The target is a DUF2470 domain-containing protein from an unclassified Deinococcus.

Target sequence: MTTLPHLSAEEAAAIIDHVNEDHPAELLLLARAFTPAPTPDAAAVTALYPDGLDLQVTHAAGQDTYRVPFTTTDVPPKGRLRATVAAARAQLNEQP

Starting nanobody, numbered sequentially along its chain: QVQLVESGGGLVQAGGSLRLSCAASGRTFSDLSMGWFRQAQGKEREFVATIVTVTNRTYYTNSVKGRFTISRDDATNTVYLQMNSLKPEDTAIYYCAASRRYIGPRRLRAENFDYWGQGTQVTVSS

All structures and binding effects here are computed, and only experiment could confirm them.

With Arg106 to Lys and Arg107 to Pro applied in CDR3, binding to the target is predicted to be greatly reduced. In the starting design both arginines form salt bridges with the target's Asp22, and Arg107 also lies against its Glu21 and pairs with that charge. The mutant cannot be placed reliably on the target. Lysine keeps a positive charge, while proline removes one and constrains the backbone, so proline is the likelier cause, though the edits are not separated. The starting design remains the parent.

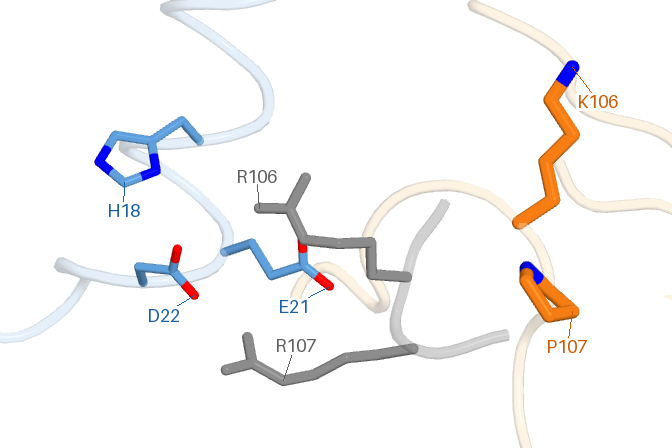
Arg106 to Lys and Arg107 to Pro, laid onto the parent's pose near the target's His18, Glu21 and Asp22, with old side chains gray, new ones orange and target residues blue. The close-ups each come from a single predicted structure, whose polar contacts are dashed; the discussion ignores those that don't recur across predictions.

In the presence of Asp31 to Leu in CDR1 and Ile103 to Leu in CDR3, modelled binding appears enhanced. Position 31 has no lasting contact before or after, and position 103 only grazes the target's Glu21 with either side chain. Elsewhere, the binder's Phe29 settles against the target's Gly62 and Gln63, while its Arg57 leaves the target's Ala13. The loops may sit differently, but neither edit can be credited alone. This mutant becomes the parent.

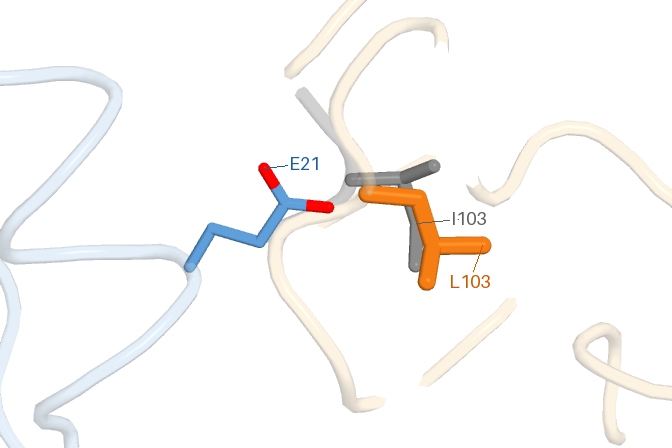
Ile103 to Leu, beside the target's Glu21.

Predicted binding after Leu103 to Gly is weaker. The leucine only brushes the target's Glu21, yet without it the model finds no dependable pose. A bulky side chain here may help CDR3 hold its shape, whereas glycine would loosen the loop. Leu103 stays.

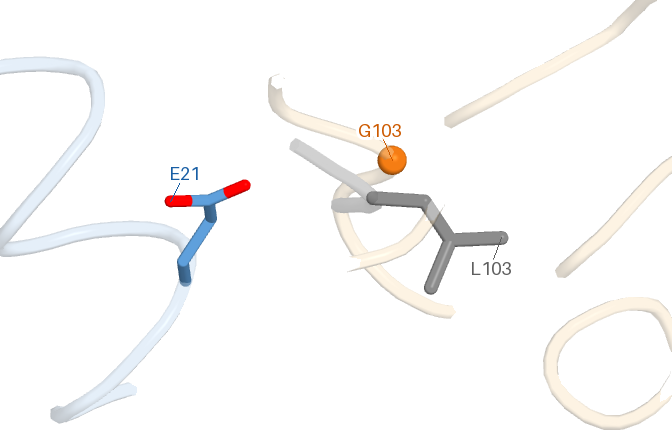
Leu103 to Gly, beside the target's Glu21.

The mutant with Arg27 to Leu in CDR1 and Tyr102 to Leu in CDR3 is set against the parent, and its computed binding is far inferior. Arg27 has no regular partner in the parent. Tyr102, however, hydrogen-bonds to the target's Asp17 and rests against Asp17, Asn20 and Glu21 on a helix. The mutant's placement is uncertain. Losing the ring and hydroxyl is a plausible cause, although the Arg27 edit may contribute. Both edits are dropped.

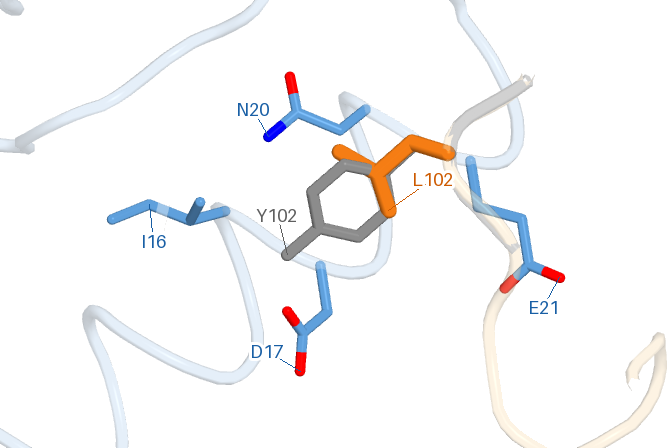
Tyr102 to Leu, laid onto the parent's pose near the target's Ile16, Asp17, Asn20 and Glu21.

With Thr55 to Asp in CDR2 and Leu103 to Ala applied, binding is expected to fall sharply. In the parent, Thr55 lightly touches the target's Ile16, Val45 and Thr46, and Leu103 skims its Glu21. No trustworthy pose emerges for the mutant. Aspartate would bring a charge to a largely nonpolar spot, and alanine strips bulk from position 103 much as glycine does. Either could be costly, and neither is kept.

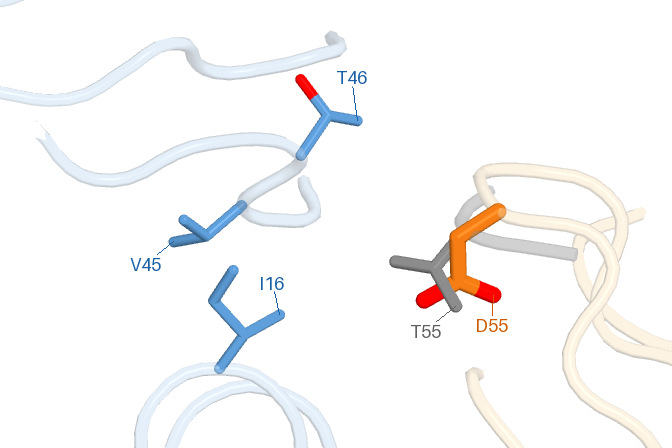
Thr55 to Asp, near the target's Ile16, Val45 and Thr46.

In the presence of Phe29 to Tyr in CDR1 and Gly104 to Leu in CDR3, predicted binding appears essentially unaffected. Like phenylalanine, Tyr29 lies against the target's Thr58, Gly62 and Gln63 and makes a backbone hydrogen bond to Gln63, and it adds a hydrogen bond to the backbone of the target's Ala60. Leu104 keeps glycine's backbone bond to the target's Glu21 and now leans on Asp17 and Glu21. The binder's Arg106 gains a salt bridge to Glu21, while its Tyr59 loses a hydrogen bond to Asp17. The added contacts bring no net gain, and the parent is unchanged.

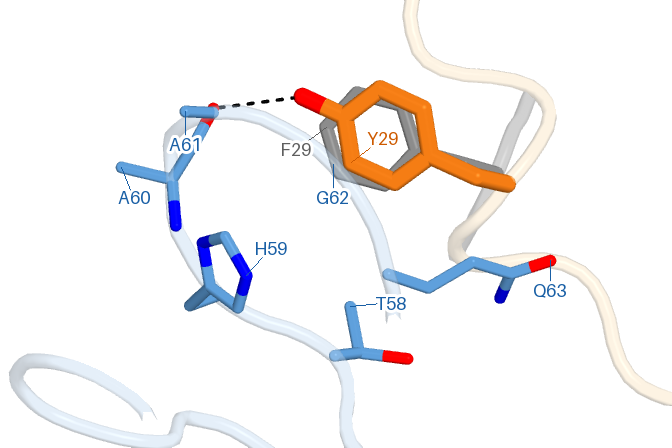
Phe29 to Tyr, with the target's Thr58, His59, Ala60, Ala61, Gly62 and Gln63.

Binding after Phe29 to Leu is computed to be stronger. Leucine gives up the contact with the target's Thr58 but still nestles against Gly62 and Gln63, with the backbone hydrogen bond to Gln63 intact. A smaller hydrophobic side chain may fit this junction of loop and strand more comfortably than a ring, though the contacts alone do not explain the gain. The Leu29 mutant is the new parent.

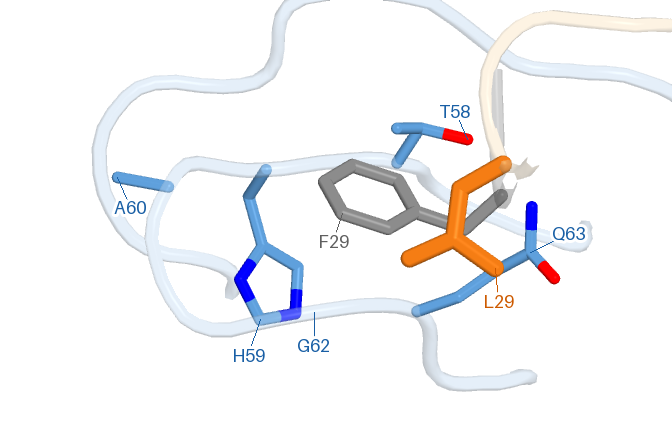
Phe29 to Leu, with the target's Thr58, His59, Ala60, Gly62 and Gln63.

When the Asn56 to Gly mutant is compared with the parent, their predicted binding is practically indistinguishable. Neither residue at this CDR2 position engages the target consistently, so the asparagine side chain seems to add little. The parent keeps Asn56.

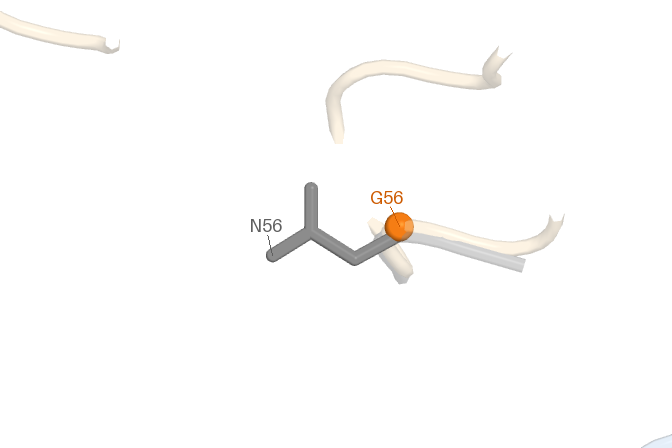
Asn56 to Gly, with no target residue close enough to draw.

With Tyr102 to Asn applied, modelled binding is reduced. The short amide still meets the target's Asn20 but loses the hydrogen bond to Asp17 and the packing against Asp17 and Glu21. The binder's Gly104 and Arg107 also lose their hold on Glu21, although its Tyr59 picks up a hydrogen bond there. This suggests that the tyrosine both binds the helix and positions the rest of CDR3. It is retained.

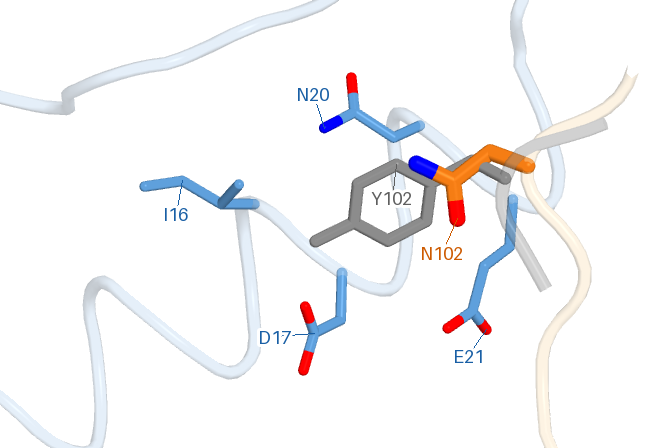
Tyr102 to Asn, near the target's Ile16, Asp17, Asn20 and Glu21.

In the presence of Gly104 to Glu, predicted binding appears greatly diminished. The glycine backbone hydrogen-bonds to the target's Glu21, whereas the mutant has no well-defined binding position. Leucine was accommodated here alongside Tyr29, so size alone is an unlikely explanation. More probably, the new carboxylate is repelled by the target's Glu21 and Asp22. The edit is discarded.

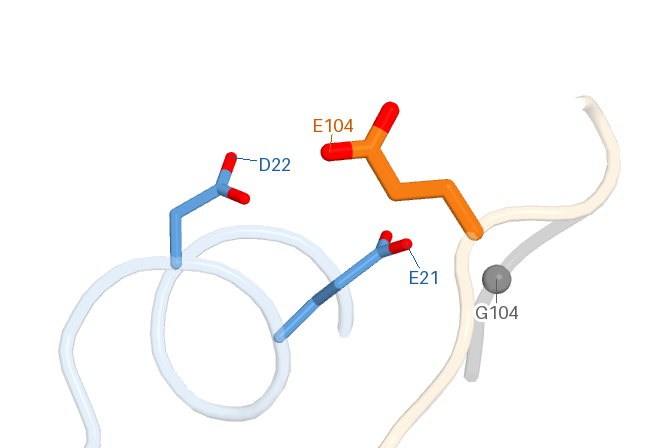
Gly104 to Glu, laid onto the parent's pose near the target's Glu21 and Asp22.

Computed binding after Leu29 to Phe and Asn56 to Arg is much weaker. Phe29 regains the target's Thr58 and keeps the contacts with Gly62 and Gln63, while Arg56, like asparagine, finds no stable partner. Restoring phenylalanine undoes an earlier gain and probably accounts for part of the loss. Arginine may add to it, but the contacts do not show how. The parent stands.

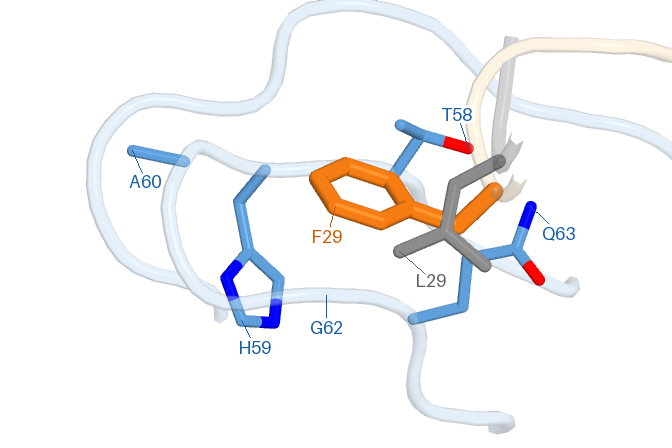
Leu29 to Phe, with the target's Thr58, His59, Ala60, Gly62 and Gln63.

Set against the parent, the Val54 to Ser mutant is far inferior in predicted binding. This CDR2 valine sits snugly against Ala44 and Thr46 on a target strand, while serine makes only glancing contact with those residues and the target's Gln56. A small polar side chain probably fails to cover the methyl groups that valine buries. Val54 stays.

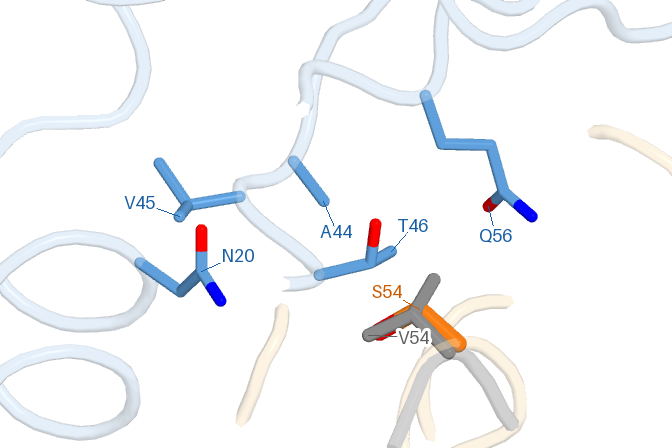
Val54 to Ser, near the target's Asn20, Ala44, Val45, Thr46 and Gln56.

With Arg57 to His applied in CDR2, binding is expected to be reduced. Arginine lies along the target's Asp17 and forms a salt bridge with it, and histidine keeps only a hydrogen bond. Being shorter and mostly uncharged at neutral pH, histidine is presumably a poorer partner for the carboxylate. The arginine is kept.

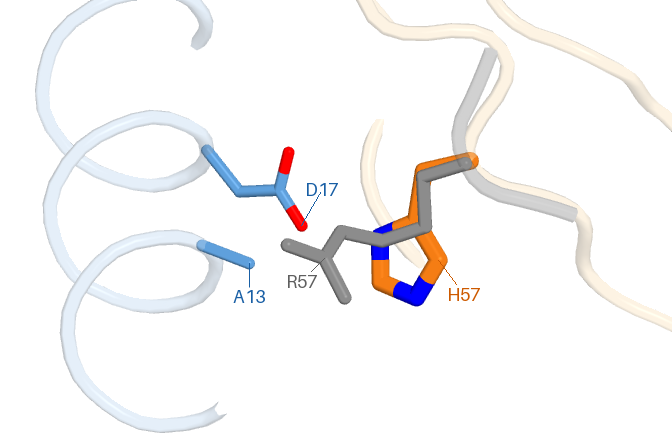
Arg57 to His, near the target's Ala13 and Asp17.

In the presence of Arg57 to Tyr and Tyr102 to Ser, modelled binding appears severely diminished. Both original residues grip the target's Asp17, one through a salt bridge and the other through a hydrogen bond, and Tyr102 also covers Asn20 and Glu21. The mutant cannot be positioned with any certainty. Removing the charge and the large ring together probably undermines the hold on the helix, though their shares are unknown. Neither edit is carried forward.

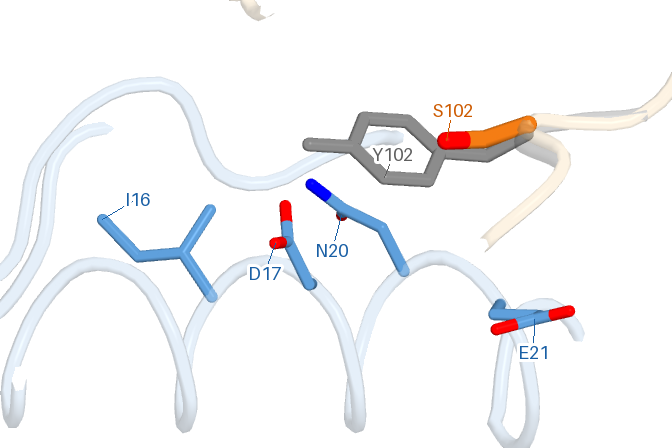
Tyr102 to Ser, laid onto the parent's pose near the target's Ile16, Asp17, Asn20 and Glu21.

Predicted binding after Tyr59 to Met in CDR2 is about the same. The tyrosine's hydrogen bond to the target's Asp17 disappears, and methionine makes no persistent contact in its place. That bond seems dispensable, perhaps because the binder's Arg57 and Tyr102 already serve the same carboxylate. The parent keeps Tyr59.

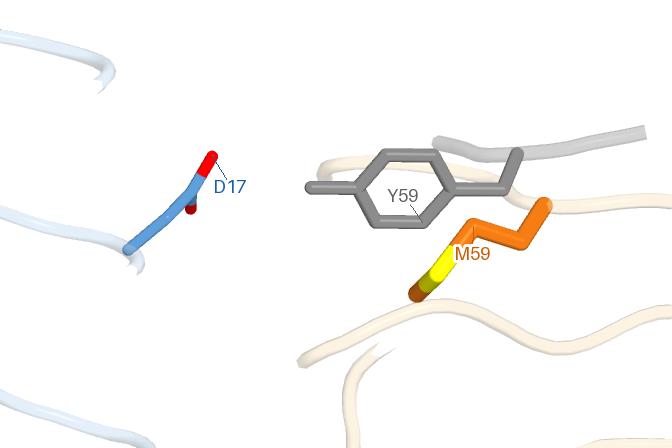
Tyr59 to Met, near the target's Asp17.

The mutant with Arg57 to Ala and Tyr102 to Ala is compared with the parent, and its computed binding proves far inferior. Methyl groups cannot supply the salt bridge and hydrogen bond to the target's Asp17, or the ring's coverage of Asn20 and Glu21, and the model gives no convincing complex. The result agrees with the losses from single edits at each position. Both original residues remain.

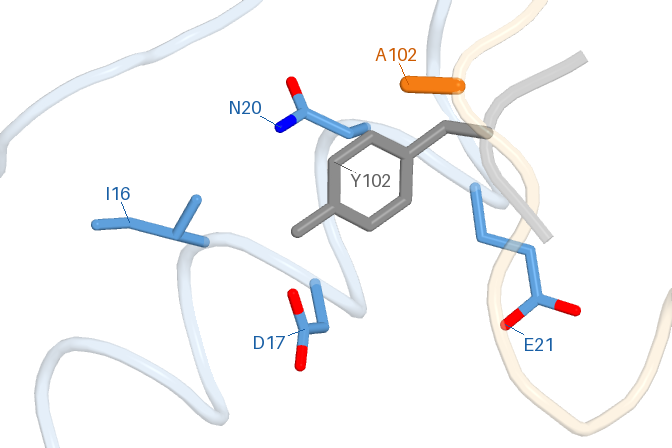
Tyr102 to Ala, near the target's Ile16, Asp17, Asn20 and Glu21.

With Val52 to Leu applied in CDR2, binding is predicted to be greatly enhanced. Neither side chain stays in touch with the target, so direct contacts do not explain the result. Leucine might fill space within the nanobody and brace the loop that presents Val54 and Arg57, but that is conjecture. This mutant becomes the parent.

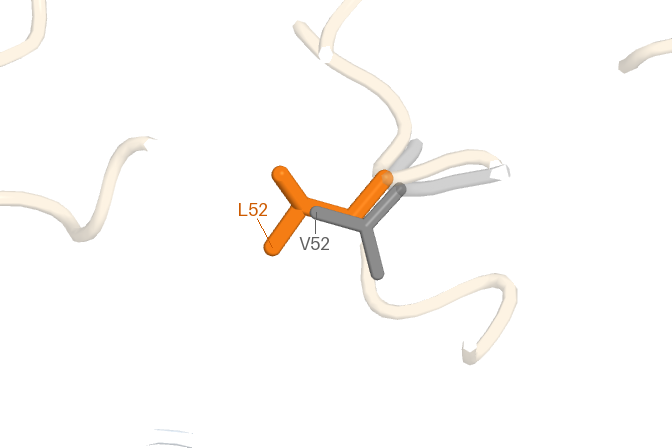
Val52 to Leu, with no target residue close enough to draw.

In the presence of Val54 to Ile, computed binding appears diminished. Isoleucine rests against the target's Ala44 and Thr46 just as valine does, so no lost contact accounts for the drop. Taken with the serine result, this suggests a close fit that needs nonpolar surface but has little room for an extra carbon. Valine is retained.

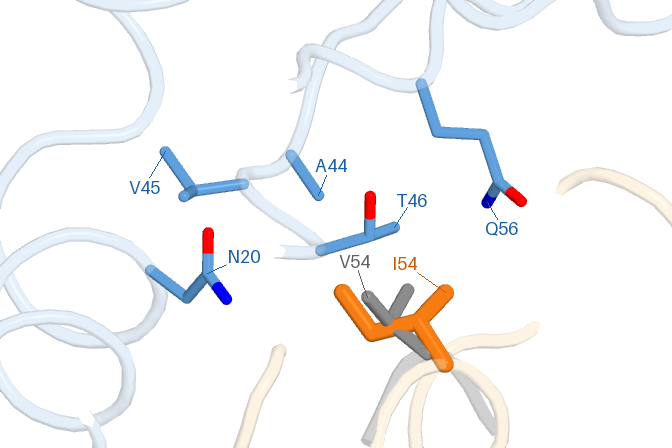
Val54 to Ile, near the target's Asn20, Ala44, Val45, Thr46 and Gln56.

Modelled binding after Tyr102 to Phe is weaker. The ring still lies against the target's Asp17, Asn20 and Glu21, but the hydrogen bond to Asp17 is gone. Since the edit removes only the hydroxyl, that bond very likely matters in its own right. Tyr102 stays.

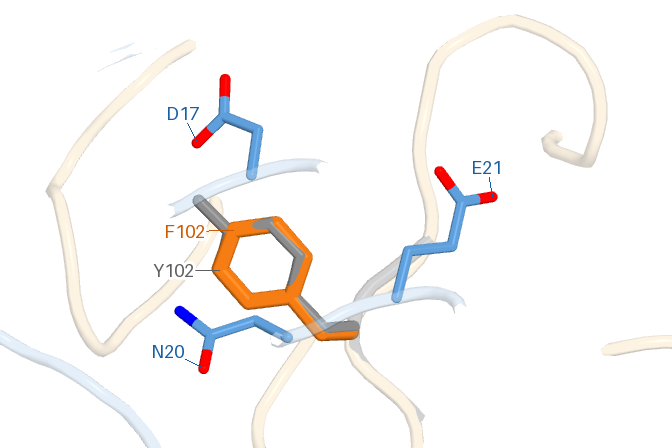
Tyr102 to Phe, near the target's Asp17, Asn20 and Glu21.

The best design overall carries Phe29 to Leu, Asp31 to Leu, Val52 to Leu and Ile103 to Leu. It is predicted to bind far better than the starting nanobody, and its interface is modelled with confidence.

Final sequence: QVQLVESGGGLVQAGGSLRLSCAASGRTLSLLSMGWFRQAQGKEREFVATILTVTNRTYYTNSVKGRFTISRDDATNTVYLQMNSLKPEDTAIYYCAASRRYLGPRRLRAENFDYWGQGTQVTVSS

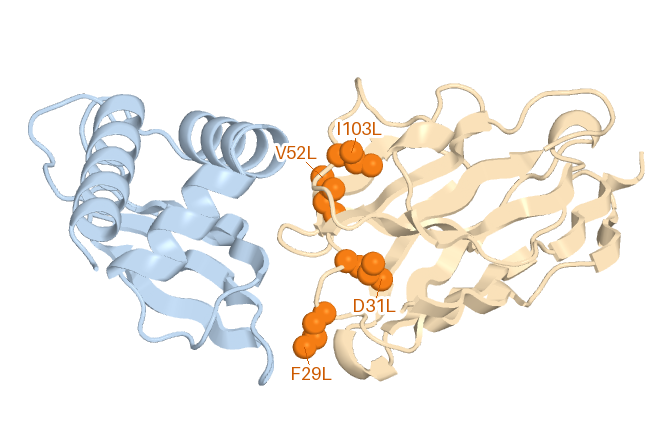
The whole final complex, with the target pale blue, the binder pale orange and side chains that differ from the start as orange spheres.

The predictions favor a binder that meets the target's acidic helical face with positive charges and hydrogen-bond donors. The target's Asp17 is best served by the binder's Arg57 and by Tyr102, whose ring and hydroxyl both appear to count. The target's Glu21 takes a backbone hydrogen bond from Gly104, and both Glu21 and Asp22 form salt bridges with Arg107. In the final model the binder's Arg27 also pairs with the target's Asp41, though its contribution is not tested alone.

Away from the helix, the predictions favor modest hydrophobic side chains: valine at binder position 54 against the target's Ala44 and Thr46, and leucine at 29 against its Gly62 and Gln63. They also favor leucine at 52 and bulk at 103, despite little or no target contact, while Tyr59 and the Asn56 side chain look expendable.

They argue against glutamate at binder position 104, glycine at 103, histidine at 57, serine or isoleucine at 54, and giving up Tyr102. Proline at 107, aspartate at 55 and arginine at 56 are also suspect, although each appears only alongside another edit.